# Mutating a nanobody against a Pirellulaceae protein

The target is a carboxypeptidase regulatory-like domain-containing protein from Pirellulaceae.

Target sequence: MLPRIWLILLVASSAISLGCTQENSEPTRVDVSGEVMIDGKPLPKGFIYFKTIAEGVIDSTEIVDGKYAGQVEPGSRRVEIVAYRPVSGGTPGMDASEENYIPTKYNLESELTADVLTTGPNTFQFEVTSK

Starting nanobody, numbered sequentially: EVQLVESGGGLVQPGGSLTLSCAASGSTFSSYSMAWYRQAPGKKRELVAGIGPYGRTSYMDSVKGRFTISRDNAKNSVYLQMNSLRAEDTAVYYCAAVRPSDRINSDDYDYWGQGTLVTVSS

In silico complex, binder last:
């Protein structure tokens, strides 16, 4: 049973190097941030994924106005980027259909990577194209 | 290729709940869009819910708020949680998969399970 003193230290909102829990054997997540451009312009809305395929580890965060910030496990991470737009038409009686308009070379078939460091800073920029 | 096996169907009273499961085989499950369809006697098969490889979902209007589709890529499984069941939900439910594509509201599914019967009757 973890002592209550440990929990109090987490509430102090100290720098990451001060507070968290490396003794618990749970993977530590670290801050990442950056920008995603599509065709030279900020991606208005989308999602960025950081994956370690061999271990089944998936972290993600939203992209808004070309910017993202979140917490992910450190290591060599596969990066996948998606964004959705409405499609006209669809099955009658279903809620609105959306499609991923980011080419599969940036998601399902991605070779994008990020080397996420335990001590940071972890800032990664990505440029994708719609074609 | 993908093989799909549904389970969890049965007889339930109106207002009851069931969870359907679909176990998939194949190394590419995580890249497939998955769906649940249903077919009542004498009716056309209809799309109930779909889920993409990145977890986006779509629901038929009559089940929205009552049914939840989910997937667990580690277990190669898709689920349909059905709550507040009604007599009109009686049907054979089918799991379906489409080749790697992030499109969840499509009629173009490549693989189908055998179906599991759900009967909602008082």

Every structure here is predicted, and changes in binding are judged by a model's score for the interface, without laboratory measurement.

## CDR3 and a CDR2 salt bridge

The first round makes S106T in CDR3, and the variant is far inferior by the score to the starting design, which remains the baseline. The binder's Ser106 has no consistent target contact, yet with threonine the model cannot place the nanobody reliably. The contacts do not explain why one methyl group costs so much.

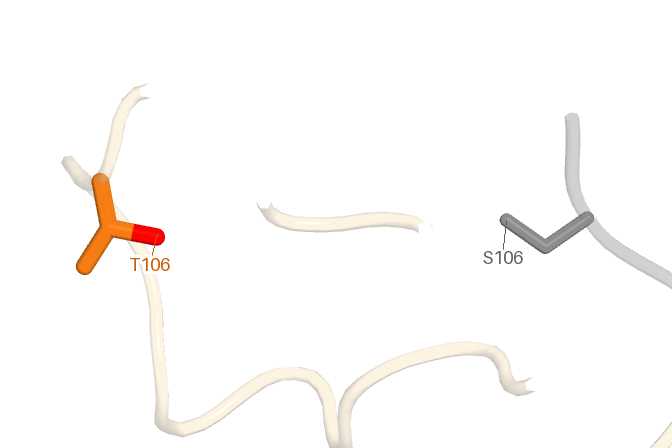
S106T is overlaid on the earlier pose with no target residue near enough to draw; close-ups show old side chains in gray, new ones in orange and target residues in blue. The close-ups each come from a single predicted structure, whose polar contacts are dashed; only those that persist from model to model count as bonds in the text.

R56I, in CDR2, scores level with the baseline and is not kept. Arg56 lies against the target's Tyr84 and forms a salt bridge with its Glu98; isoleucine touches both but cannot pair charges. Meanwhile, the binder's Asp102 leaves target Tyr84, while its Pro100 and Arg103 engage target Leu108 and Glu99. These gains and losses may cancel.

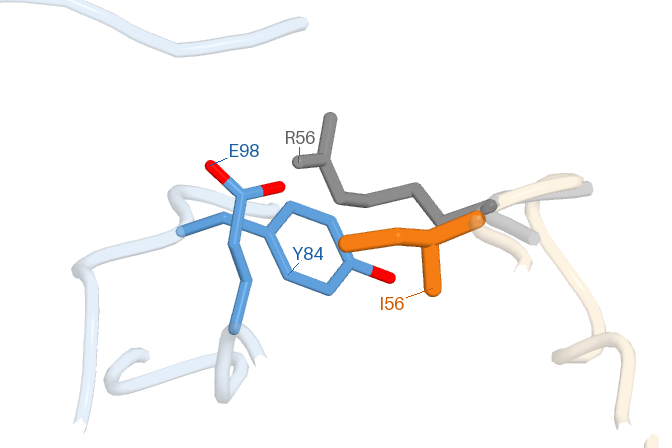
R56I is shown with the target's Tyr84 and Glu98.

With P100Y in CDR3, the design is superior by the score and becomes the baseline. Proline only grazes the target's Leu108, whereas tyrosine rests against both Leu108 and Glu109 in that loop. The binder's Asn105 also gains a backbone hydrogen bond to target Thr91. Fuller coverage of the loop may help, as may freeing the backbone from proline's ring.

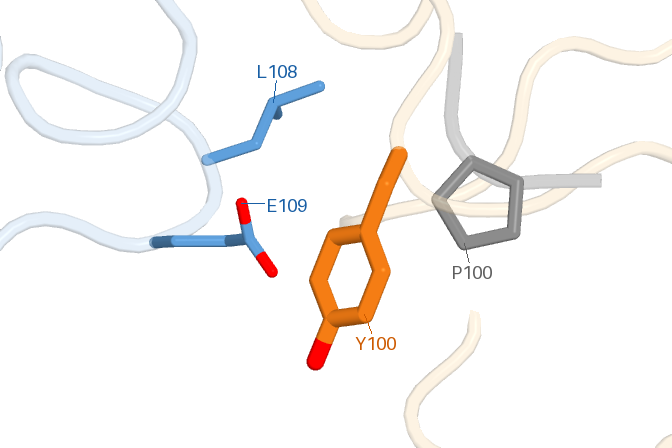
P100Y appears beside the target's Leu108 and Glu109.

Y100F follows, and the score hardly moves. Phenylalanine meets the same two target residues, suggesting that the hydroxyl contributes little here. The baseline keeps Tyr100.

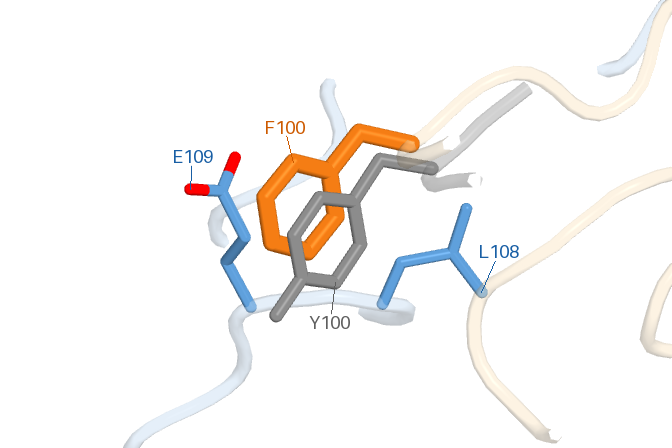
Y100F is drawn with target residues Leu108 and Glu109.

The CDR3 pair V98L+Y100G ties with the baseline and is set aside. Binder position 98 makes no lasting target contact as either residue, and Gly100 merely brushes the target's Thr104 and Leu108. The binder's Asn105 loses contacts too, but its Asp61 gains some with target Met94 and Asp95, and its Asp102 bonds to target Asn100. These additions might offset the missing ring, though the two mutations' effects cannot be separated.

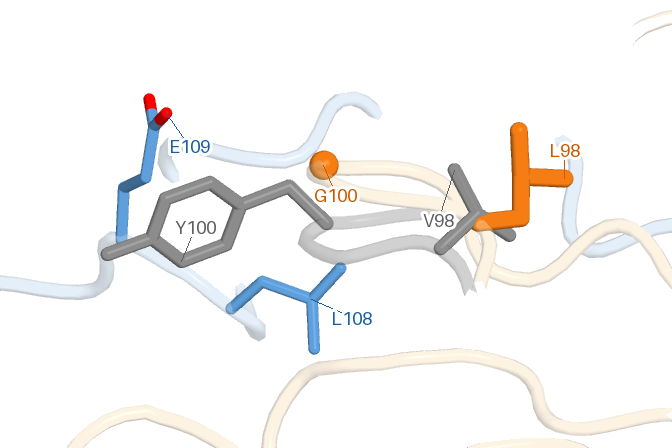
V98L+Y100G is shown with the target's Leu108 and Glu109.

## Along the target's strands and neighbouring loops

Y54F, in CDR2, is inferior by the score, so Tyr54 stays. Both rings nestle among the target's Tyr49, Val82, Asn107 and Leu108, but phenylalanine lacks the hydrogen bond to Glu80 on a target strand. A carboxylate covered by a binder benefits from a donor to replace lost water, which probably explains why a hydroxyl matters more here than at binder position 100.

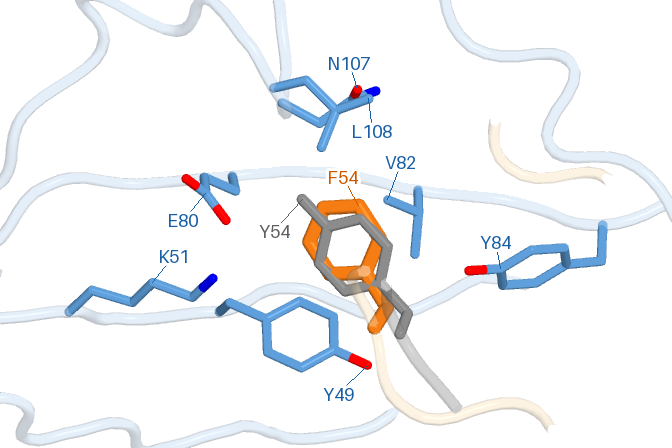
Y54F is drawn among target residues including Tyr49, Glu80, Val82 and Leu108.

The next round tries R103Y in CDR3, which proves superior by the score and is carried forward. Arginine's salt bridge with target Glu99 gives way to tyrosine packing against both Glu99 and Val87. The binder's Asp102 gains a hydrogen bond to target Asn100, although its Asn105 loses some contact. Covering the nonpolar valine may be worth more than the charge pair.

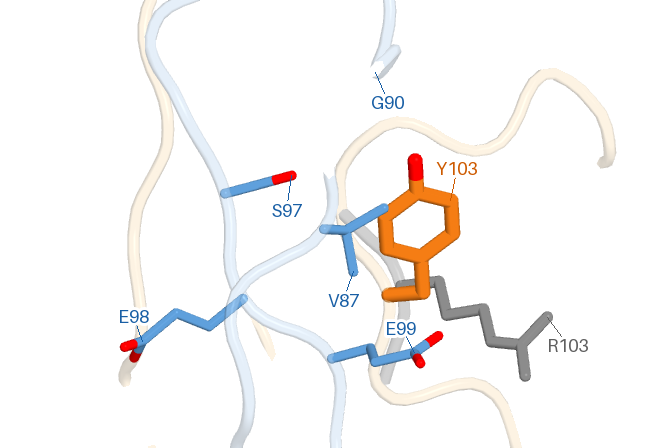
R103Y appears with the target's Val87, Gly90, Ser97, Glu98 and Glu99.

S31V+Y100L, spanning CDR1 and CDR3, is superior by the score, and both mutations enter the baseline. Binder residue 31 only skims target Leu108 before and after, while Leu100 takes over tyrosine's contacts with target Leu108 and Glu109. Leucine may fit that loop more comfortably, but the contacts show no clear cause, and neither mutation can take the credit alone.

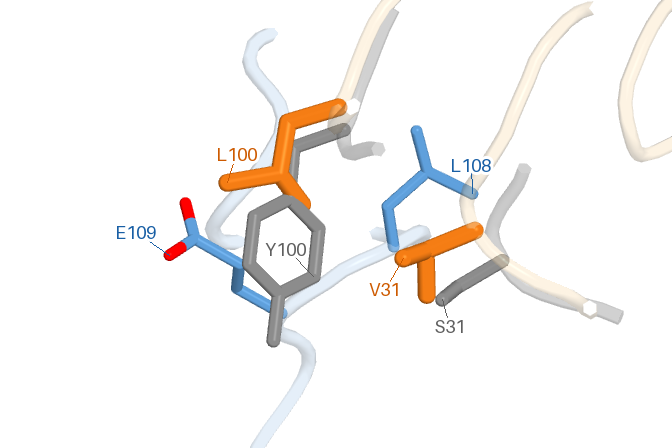
S31V+Y100L is shown near the target's Leu108 and Glu109.

R99Y, in CDR3, leaves the score essentially unchanged and is dropped. Neither side chain holds a contact with the target, and the binder's Asn105 slips off target Met94 at no evident cost.

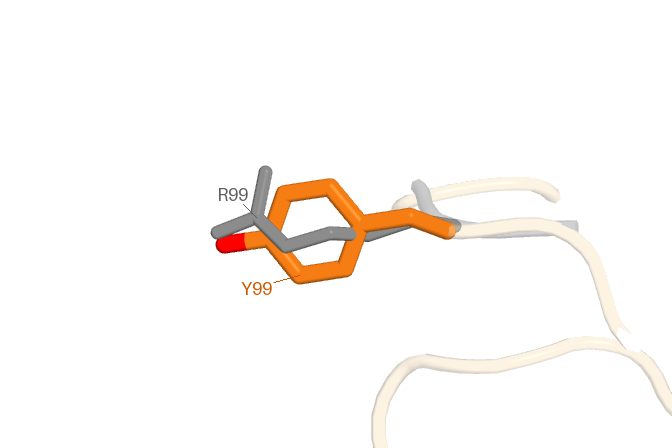
R99Y is shown with no target residue close enough to draw.

Combining CDR2 and CDR3 mutations, Y59F+N105H comes out on a par with the baseline and is not adopted. Binder residue 59 bonds to target Asp95 through its backbone, which phenylalanine does equally well. His105 gives up asparagine's contacts with the target's Thr91, Met94 and Ser97, so those appear dispensable, at least in this pairing.

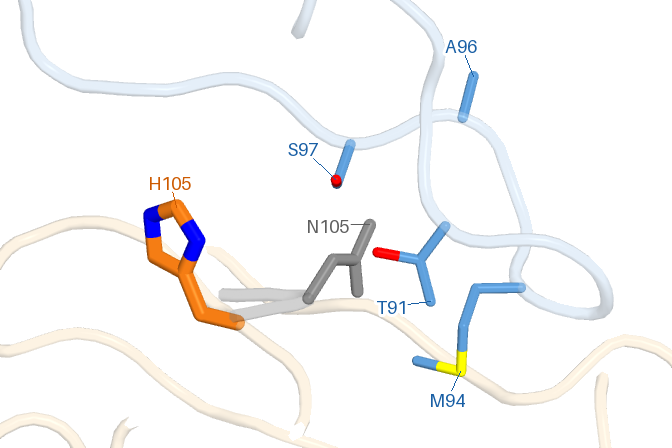
N105H is drawn with the target's Thr91, Met94, Ala96 and Ser97.

Back in CDR2, Y54W is far inferior by the score and is discarded. Tryptophan retains most of tyrosine's neighbours and even a hydrogen bond to target Glu80, though it no longer packs against that residue. The binder's Asp102 also loses a hydrogen bond and packing with target Asn100. A donor alone seems insufficient, perhaps because the larger ring disturbs the fit nearby.

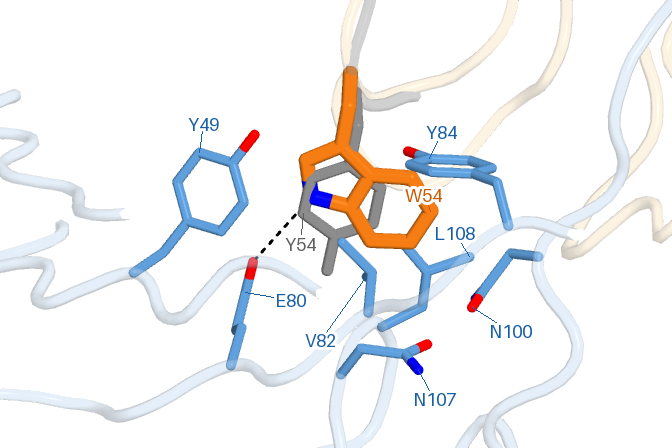
Y54W appears among target residues including Tyr49, Glu80, Val82 and Asn100.

## Serines in CDR1 and CDR3

S33A in CDR1 gives a design far inferior by the score, and the baseline stands. Ser33 has no persistent target contact, but the alanine variant yields no dependable binding arrangement. The hydroxyl might support the nanobody's own loops; the interface contacts offer no answer.

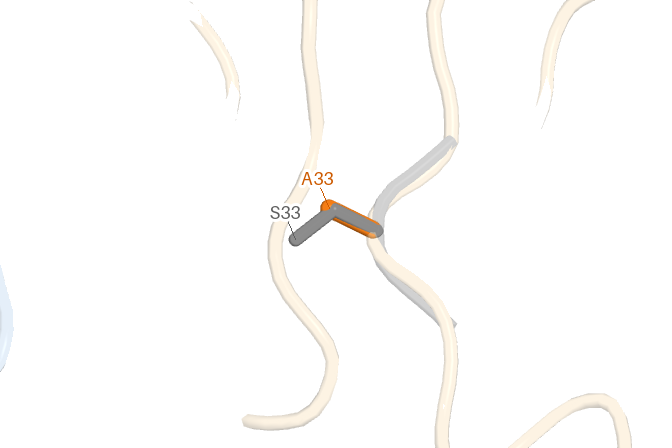
S33A is overlaid on the earlier pose, with no target residue within drawing range.

S106T returns on the current baseline and scores about even with it, so serine stays. Either residue makes only glancing contact with target Thr91. Compared with the first round, this shows how much a mutation's predicted effect can depend on the surrounding sequence.

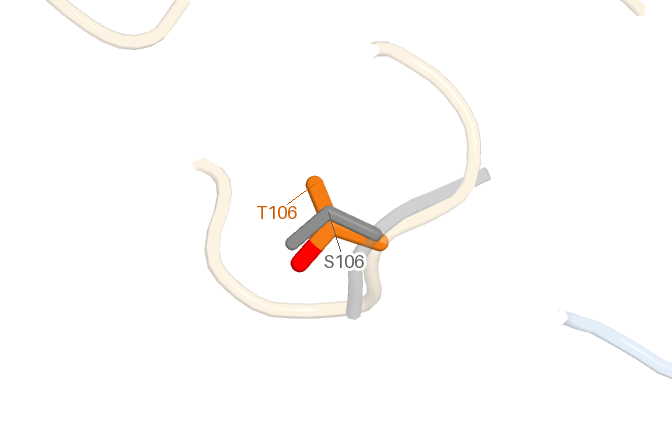
S106T is shown with no target residue near enough to include.

## The middle of CDR3 and its partners

Y103K makes no appreciable difference to the score and is not retained. Lysine loses tyrosine's packing on target Val87 and Glu99 and forms no steady salt bridge. Elsewhere, binder Asp61 gains a hydrogen bond and binder Asn105 loses one. This tempers the earlier reading of R103Y: since lysine does as well without touching the valine, packing alone is unlikely to explain that gain.

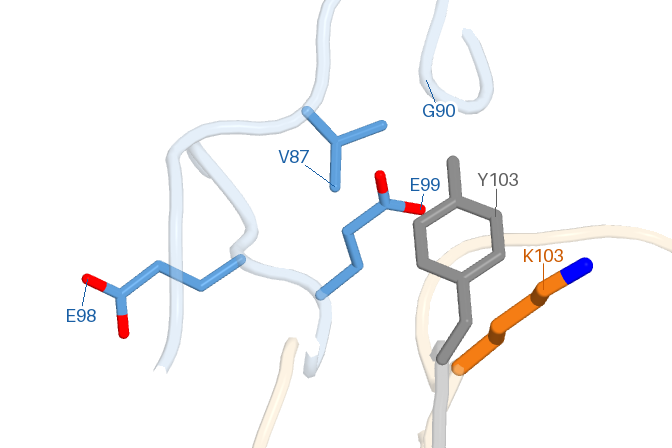
Y103K is drawn with the target's Val87, Gly90, Glu98 and Glu99.

R56K+D102G, in CDR2 and CDR3, is far inferior by the score, and neither mutation is kept. In the baseline, Arg56 pairs with target Glu98, Asp102 hydrogen-bonds to target Tyr84 and Asn100, and both lean on that tyrosine. The variant cannot be positioned with confidence. The earlier tolerance of R56I points toward D102G as the cause, but this round does not isolate it.

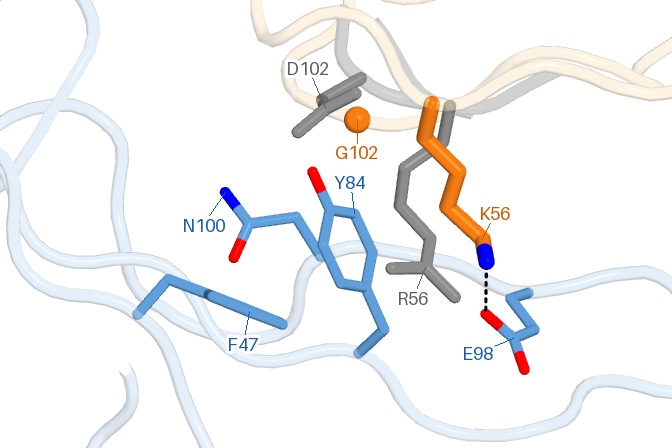
R56K+D102G appears with the target's Phe47, Tyr84, Glu98 and Asn100.

The single mutation D102F is inferior by the score, leaving Asp102 in place. Phenylalanine finds packing with the target's Val82, Asn100 and Leu108 but forfeits aspartate's hydrogen bonds, and the binder's Tyr103 and Asn105 lose contacts too. Nonpolar bulk seems a poor substitute for a carboxylate that accepts bonds from the target's polar groups.

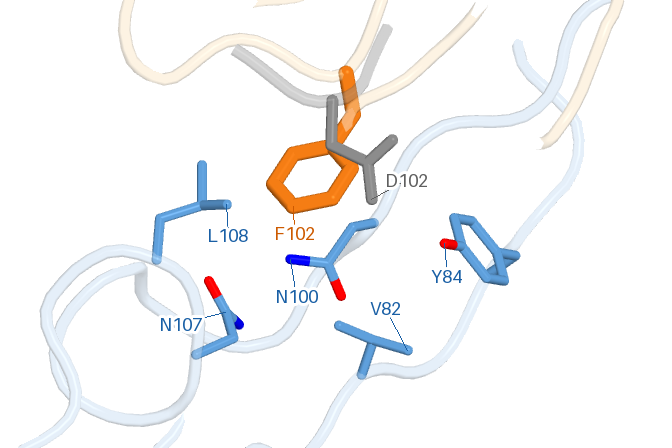
D102F is shown with the target's Val82, Tyr84, Asn100, Asn107 and Leu108.

Under L100G, the design is far inferior by the score, so Leu100 remains. Glycine scarcely reaches target Leu108 and loses Glu109, while binder Asp102 sheds contacts with target Asn100. Glycine is tolerated in V98L+Y100G, on a different baseline, where Asp102 instead gains a bond to that asparagine. The cost of removing this side chain may therefore depend on whether the rest of CDR3 stays seated.

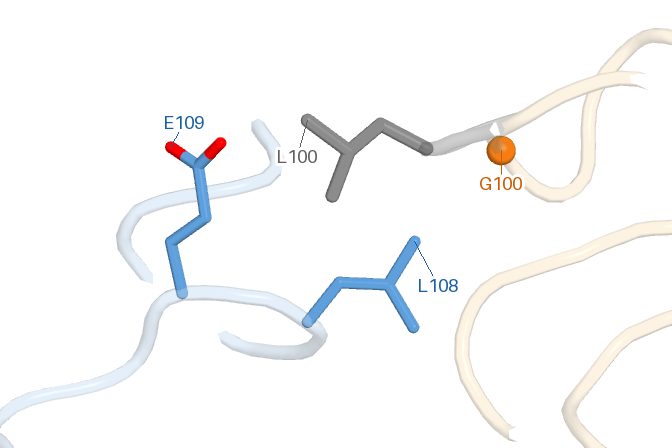
L100G is drawn beside the target's Leu108 and Glu109.

## The whole interface

The best design carries S31V+P100L+R103Y. It is far superior by the score to the start, and its interface is predicted with confidence.

Final sequence: EVQLVESGGGLVQPGGSLTLSCAASGSTFSVYSMAWYRQAPGKKRELVAGIGPYGRTSYMDSVKGRFTISRDNAKNSVYLQMNSLRAEDTAVYYCAAVRLSDYINSDDYDYWGQGTLVTVSS

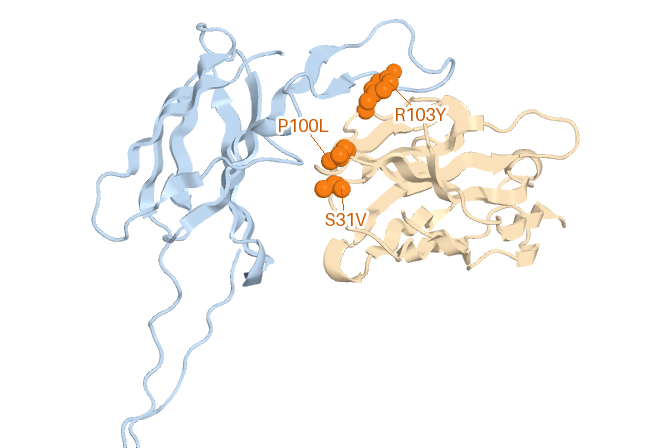
The final complex shows the target in pale blue and the binder in pale orange, with side chains that differ from the start as orange spheres.

The predictions favor a binder that meets this target's strands with well-fitted polar groups. At binder position 54 that means tyrosine, whose ring packs while its hydroxyl reaches target Glu80. At 102 it means aspartate, bonded to target Tyr84 and Asn100. Position 100 is best given leucine or an aromatic ring to cover target Leu108 and Glu109. Tyrosine is preferred to arginine at 103, although lysine does about as well as tyrosine.

The binder's Leu47, Ser58, Tyr59, Asp61 and Lys64 hold the target loop from Gly93 to Asp95, partly through backbone bonds, but their side-chain needs are largely untested. Binder positions 56, 59, 99 and 105 each tolerate a substitution without gain.

The predictions argue against phenylalanine or tryptophan at 54, replacing Asp102, and glycine at 100 in the final sequence. They also counsel care with the binder's Ser33 and, in some backgrounds, Ser106: a residue with little target contact can still matter greatly to predicted binding.